Client: My target is a diguanylate cyclase from Bilophila wadsworthia, possibly just one domain of it.

Target sequence: MTGLQRDTLTRRLRLAHRDLKRRAEHDGLTGLLTRNALVRRLKPVLAGERAFFLGIMDIDDFRGINDTFGHSAGDVVLRRMGAVLQEQLGDADMASRIGGGEFVFVMPGIVGKESAESLLPRICAASFTHEDVPCPISVSIGFAAFPNDGAAFEVLHKEAGKALYHAKRQGKRQCAFYGELPEPCPAP

Starting nanobody: DVQLVESGGGLVQAGGSLGLSCAASGTIASKNIMGWYRQAPGKQREMVATSASNGRTKYADSAKGRFTISRDNAKNTVYLQMNSLKPEDTAVYYCNYFYLSSEEILRFYWGQGTQVTVSS

Predicted starting complex, target first:
Amino acid sequence: MTGLQRDTLTRRLRLAHRDLKRRAEHDGLTGLLTRNALVRRLKPVLAGERAFFLGIMDIDDFRGINDTFGHSAGDVVLRRMGAVLQEQLGDADMASRIGGGEFVFVMPGIVGKESAESLLPRICAASFTHEDVPCPISVSIGFAAFPNDGAAFEVLHKEAGKALYHAKRQGKRQCAFYGELPEPCPAP
Amino acid sequence: DVQLVESGGGLVQAGGSLGLSCAASGTIASKNIMGWYRQAPGKQREMVATSASNGRTKYADSAKGRFTISRDNAKNTVYLQMNSLKPEDTAVYYCNYFYLSSEEILRFYWGQGTQVTVSS
């Protein structure tokens, strides 16, 4: 085997390894990161000093879509939500589908509540290509702020989940922020 | 290609009632969701009630106990009976038709909207 043949083989092996790693790090249905790949990429961000929001997004009435149109329709919805997230998030942002109709995303450097809140109408508007015409499929989003609400992924994820639950109880199709949740009502 | 014709809006006193109807025509899918949404000035359009072709219904919390959605599949028509109306119910009410096409593309259509005004 010549030095040129060896260099060609090495390049092909490196490309094949990169492709295999990319497939292992991405959800096959949506093309977003897997949960584990997102957590690994988030580690250096959590070690930094840049504030960010972690969001959990859930498709409202996703079961009803599956029950009415079948599971293939649910997959269509999931693929479109994944594509819309990739389109609406910037290069430094990241997103993962964690299961069912739930997505996690991180927006480093976005510290304003208003910027985070604007994501929901953009996702809904972009899903169906009609300008100014609202999408009948909606989502609810719960946010937690690094570092104010916690410094570890698992803490932020749990807190964003609590905010998501609040958004759903308030009528869905909205955002909620962990730091703004009402205190539990004391027992009488 | 689905066309939606809404009717039944108008002015009503608080505590009163109105019935809305929406007839769908054109290329009608057997599996669909029809529903009513509303949009007040400066606010986002929100779901009020939906009725799926399989019989499933959903209501917003603000509508439960006061509004009733029903449908006539033979006429491809959905109705919204609104009782105990409040000034907060003032909005343009839009009919929505939602289905999955044979190419597996999600499609939806909106009506032109009908104004509901509830005076105090």

What does the site look like?

Consultant: Numbering each chain sequentially, the target offers a helical face bearing Thr68, Phe69, Ala73, Val76 and Val77, beside hydrophobic loop residues Phe128 and Val133 through Ile137. Its charged residues include Asp61, Asp67 and Lys172. All structures and outcomes here are computed, not measured, so real binding may differ.

Client: Binder Leu106, in CDR3, rests against target Val76, Val77 and Phe128. What is the expected effect of Leu106Ile?

Consultant: Essentially none is expected, so the starting design remains the incumbent, our best so far. Isoleucine only grazes Phe128, but binder Glu104 settles against Val76, which may compensate.

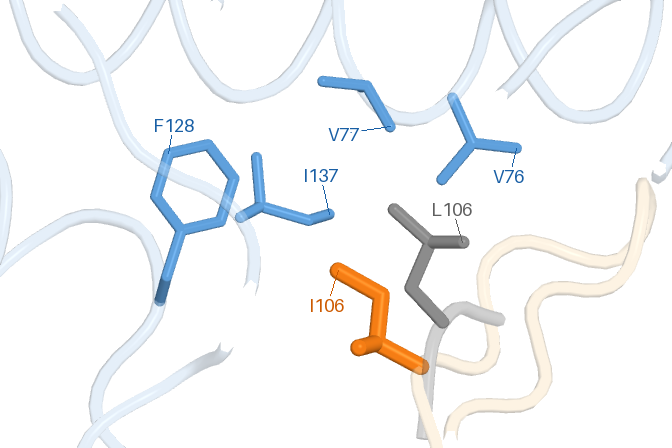
Leu106Ile, with the old side chain gray, the new one orange, and target Val76, Val77, Phe128 and Ile137 blue. Each close-up shows one of several predicted models, with close polar atoms joined by dashes; only those that persist from model to model count as bonds in the text.

Client: Binder Lys58, in CDR2, forms a salt bridge with target Asp61 and lies near target Lys172. Is Lys58Asn a gain-of-affinity mutation?

Consultant: Yes, predicted affinity improves, and this mutant becomes the incumbent. Asparagine only brushes those two residues. Removing the repulsion between the lysines may be worth more than the salt bridge.

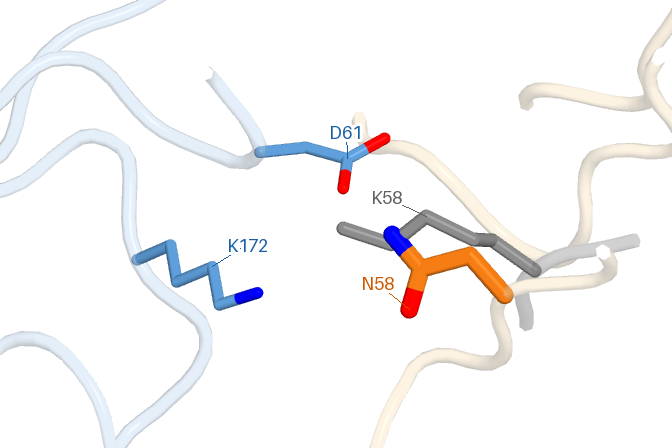
Lys58Asn beside target Asp61 and Lys172.

Client: Binder Phe98, in CDR3, lies against target Phe69, Pro136 and Ile137. Imagine a mutant differing from the incumbent only by Phe98Lys. How would its affinity compare?

Consultant: Its predicted affinity is far lower, so Phe98 stays. No reliable bound arrangement emerges, leaving the new contacts unknown. Burying a charge among hydrophobic side chains is probably too costly.

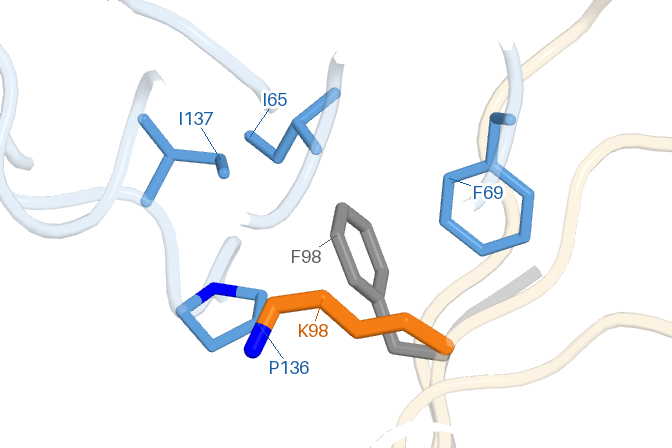
Phe98Lys with target Ile65, Phe69, Pro136 and Ile137.

Client: Binder Glu104, in CDR3, just reaches target Val76. Is binding enhanced by Glu104Lys?

Consultant: No, modelled binding is essentially unaltered, and the incumbent stands. Lysine skims target Ser72 and Val76, while binder Phe98 loses its packing against target Pro136. Position 104 may be exposed enough to accept either charge.

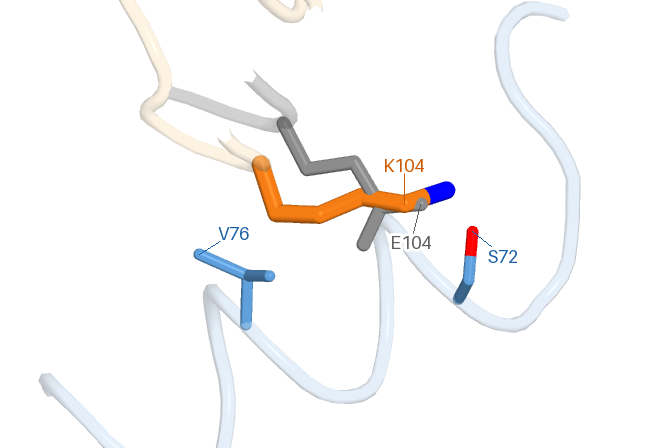
Glu104Lys near target Ser72 and Val76.

Client: Binder Arg56, in CDR2, makes salt bridges to target Asp61 and Asp67 and leans on Gly64. What should I expect from Arg56Ser?

Consultant: No real effect on binding is expected, so arginine stays. Serine finds no lasting contact. Perhaps the salt bridges barely repay the cost of pulling their charges away from water.

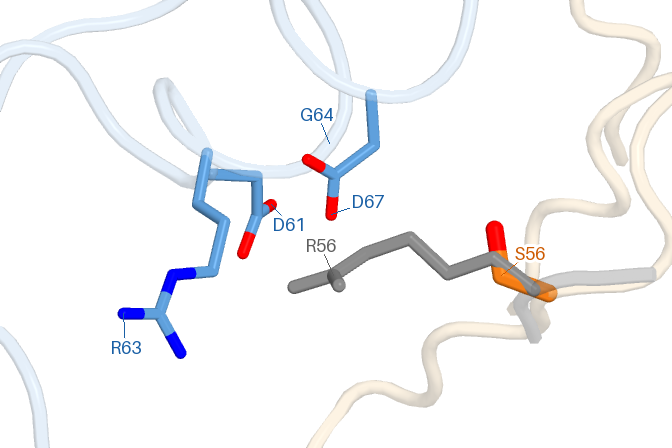
Arg56Ser with target Asp61, Arg63, Gly64 and Asp67.

Client: Back at binder Phe98, against target Phe69, Pro136 and Ile137, does Phe98Met gain affinity?

Consultant: Yes, computed affinity improves, and Met98 joins the incumbent. It meets the same three residues, while binder Leu106 shifts from target Phe128 to Phe69. Methionine, unlike lysine, keeps the patch hydrophobic, and its flexible chain may fit better than a rigid ring.

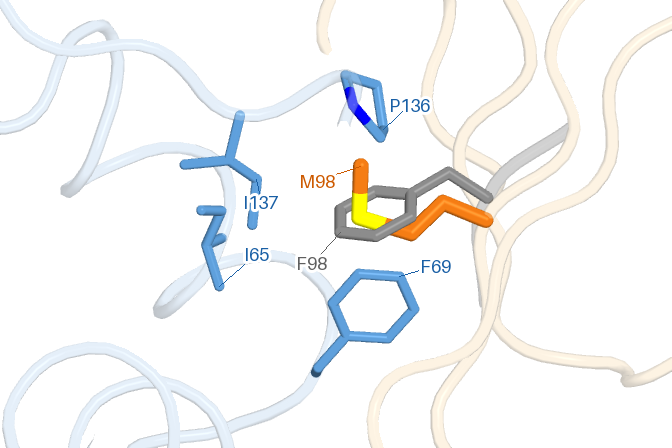
Phe98Met among target Ile65, Phe69, Pro136 and Ile137.

Client: Binder Asn32, in CDR1, lightly contacts target Thr68 and Phe69. With Asn32Leu as the only change, how would affinity compare?

Consultant: It is predicted to be lower than the incumbent's, so Asn32 stays. Leucine touches the same pair just as lightly, and binder Phe108 picks up target Thr129. These contacts don't explain the drop.

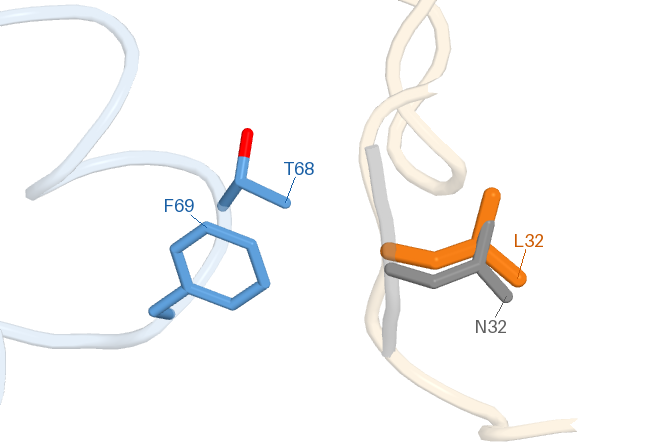
Asn32Leu beside target Thr68 and Phe69.

Client: Binder Arg56 now pairs with target Asp67, rests on Gly64 and sits near the like-charged Arg63. Does Arg56Gly enhance binding?

Consultant: No, predicted binding is about the same, and the incumbent is kept. Glycine holds no steady contact. Losing an attraction and a repulsion together may roughly cancel.

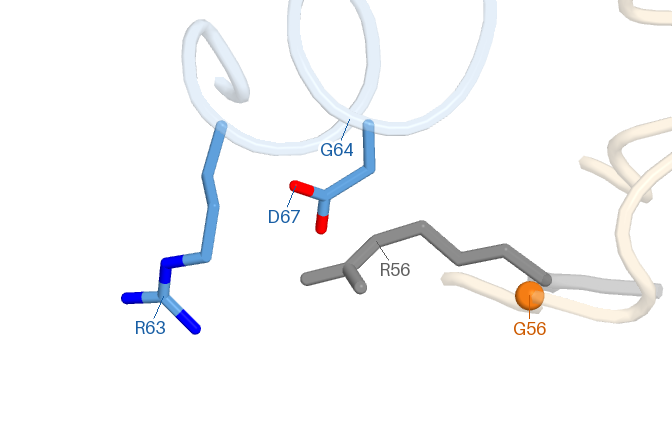
Arg56Gly with target Arg63, Gly64 and Asp67.

Client: Given binder Asn32's faint contact with target Thr68 and Phe69, what is the expected effect of Asn32Ser?

Consultant: Binding is expected to stay level, so serine is not adopted. It grazes the same pair, and binder Leu106 regains target Phe128. Set against leucine, this suggests the position prefers small polar residues, possibly for the loop's shape.

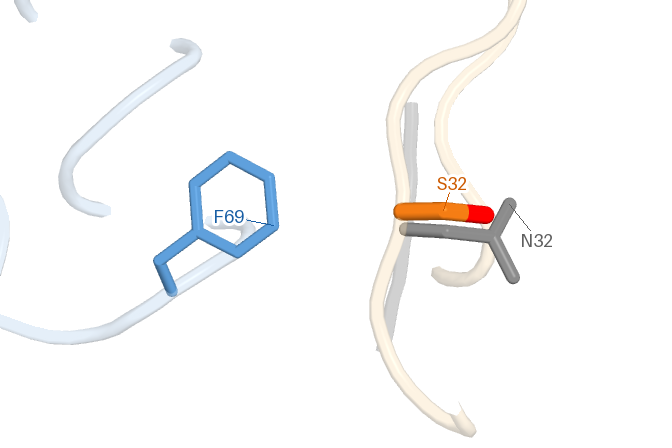
Asn32Ser near target Phe69.

Client: Binder Leu100, in CDR3, sits against target Phe69 and Ala73. Does Leu100Glu raise affinity?

Consultant: No, modelled affinity is roughly unchanged, and Leu100 stays. Glutamate only skirts target Phe69, Ser72 and Ala73, and binder Phe108 comes off target Phe128. The charge may escape a penalty by staying in water.

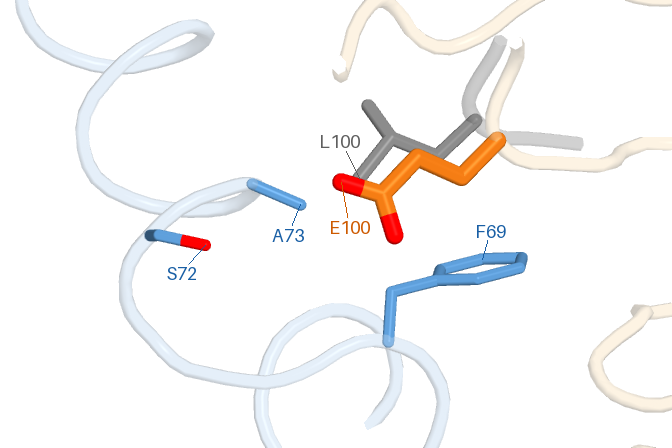
Leu100Glu with target Phe69, Ser72 and Ala73.

Client: Binder Tyr99, in CDR3, scarcely reaches target Phe69. Imagine the incumbent with only Tyr99His. How would it compare?

Consultant: Predicted affinity is comparable, so the incumbent holds. Histidine is equally marginal. Binder Tyr37 gains a hydrogen bond to the backbone of target Pro136, while binder Met98 loses Pro136 and binder Phe108 loses target Val133 and Pro134. These shifts may offset one another.

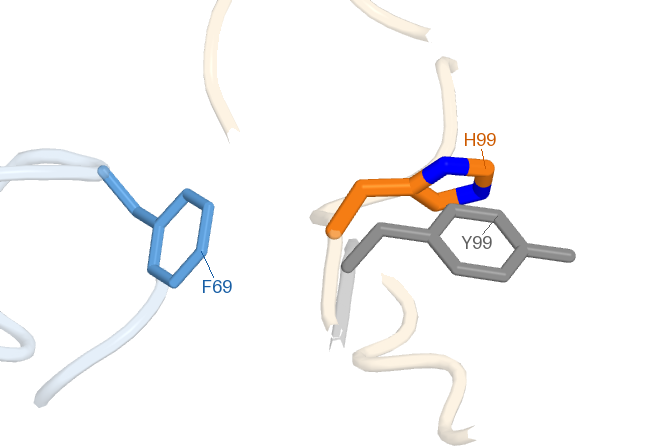
Tyr99His beside target Phe69.

Client: In the incumbent, binder Asn58 now hydrogen-bonds to target Asp61. Is binding enhanced by Asn58His?

Consultant: No, it is predicted to be diminished, so Asn58 remains. Histidine presses against Asp61 and hydrogen-bonds to both it and target Lys172, so the contacts alone don't account for the loss. Since lysine also trails asparagine, a compact neutral residue may suit this spot.

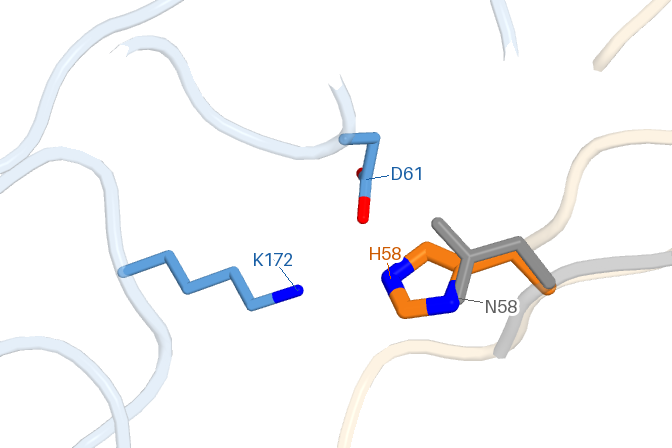
Asn58His with target Asp61 and Lys172.

Client: Binder Leu100 still contacts target Phe69 and Ala73. What effect is expected from Leu100Phe?

Consultant: It is expected to enhance binding, and this mutant becomes the incumbent. The ring keeps both contacts and extends to target Val76 and Val77. Binder Glu104 gains a hydrogen bond to target Ser72, and binder Leu106 gains target Phe128 and Ile137, though binder Met98 and Leu106 both leave Phe69. The likely benefit is covering hydrophobic surface that neither leucine nor glutamate reaches from here.

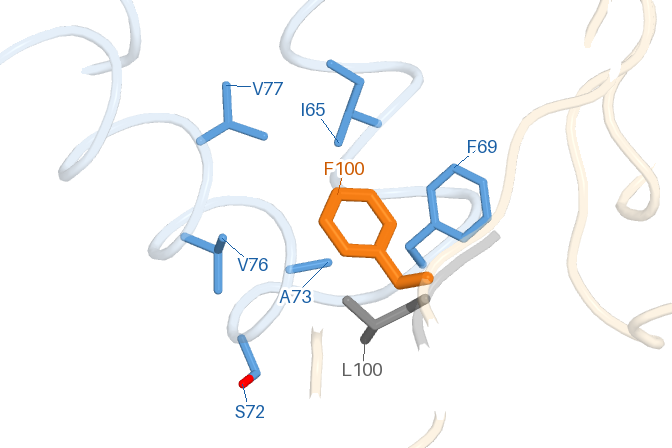
Leu100Phe among target Phe69, Ala73, Val76 and Val77.

Client: Binder Arg56 remains on target Gly64, paired with Asp67 and close to Arg63. Is Arg56Tyr a gain-of-affinity mutation?

Consultant: No, computed affinity hardly moves, and arginine is retained. Tyrosine keeps only the Gly64 contact. With serine and glycine also tolerated, this side chain seems to add little overall.

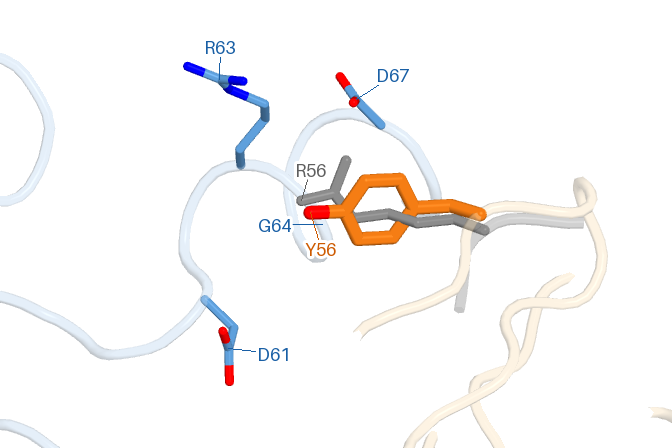
Arg56Tyr with target Asp61, Arg63, Gly64 and Asp67.

Client: Binder Glu104 has that hydrogen bond to target Ser72. How would a mutant differing only by Glu104Met compare?

Consultant: Its predicted affinity is similar, so Glu104 stays. Methionine lies against target Ser72 and Ala73, apparently an even trade of a hydrogen bond for packing.

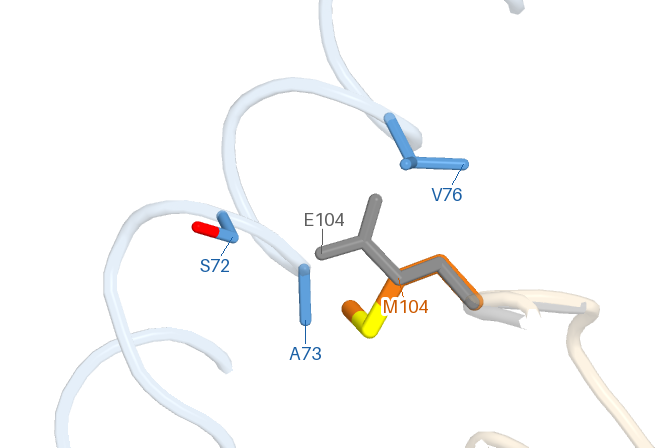
Glu104Met near target Ser72, Ala73 and Val76.

Client: Binder Ile33, in CDR1, nestles against target Thr68 and Phe69. Does Ile33Met enhance binding?

Consultant: No, modelled binding is essentially unaltered, and Ile33 stays. Methionine keeps only Phe69. Binder Met98 regains Phe69 as binder Lys31 loses it, and binder Phe108 loses target Phe128. The packing seems redistributed without net benefit.

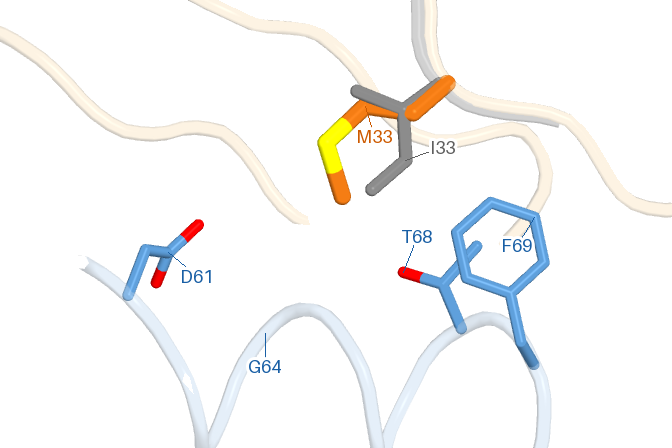
Ile33Met with target Asp61, Gly64, Thr68 and Phe69.

Client: Which design is best overall?

Consultant: The one carrying Lys58Asn + Phe98Met + Leu100Phe. It is predicted to bind far better than the start, with a confidently modelled interface.

Its sequence: DVQLVESGGGLVQAGGSLGLSCAASGTIASKNIMGWYRQAPGKQREMVATSASNGRTNYADSAKGRFTISRDNAKNTVYLQMNSLKPEDTAVYYCNYMYFSSEEILRFYWGQGTQVTVSS

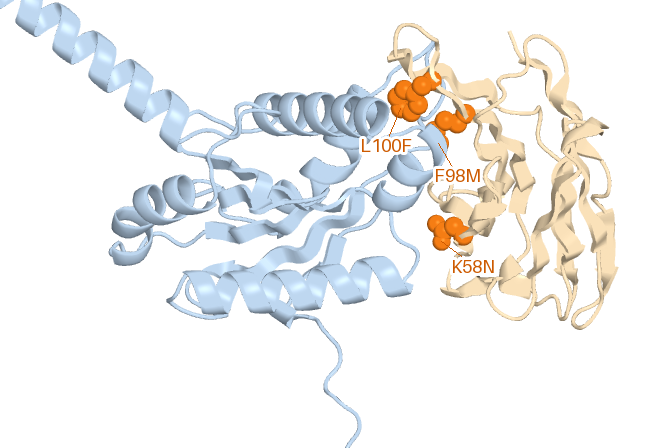
The whole final complex, with the target pale blue, the binder pale orange, and the side chains from Lys58Asn + Phe98Met + Leu100Phe as orange spheres.

Client: So what does this target want from a binder?

Consultant: The predictions favor hydrophobic coverage, led by CDR3. That means flexible, nonpolar methionine at binder position 98 against target Pro136 and Ile137, and an aromatic ring at 100 across target Phe69, Ala73, Val76 and Val77. Binder Leu106, Phe108 and framework Trp110 cover the target's hydrophobic loop residues, though the two aromatics are untested by mutation. Binder Ile33 covers target Thr68 and Phe69. At binder position 58, facing target Asp61 and Lys172, small neutral asparagine is favored.

On the binder, the predictions argue against lysine at 98 above all, and also against lysine or histidine at 58 and leucine at 32. Positions 56 and 104 accept very different side chains, so a salt bridge or hydrogen bond there is no assurance of higher predicted affinity.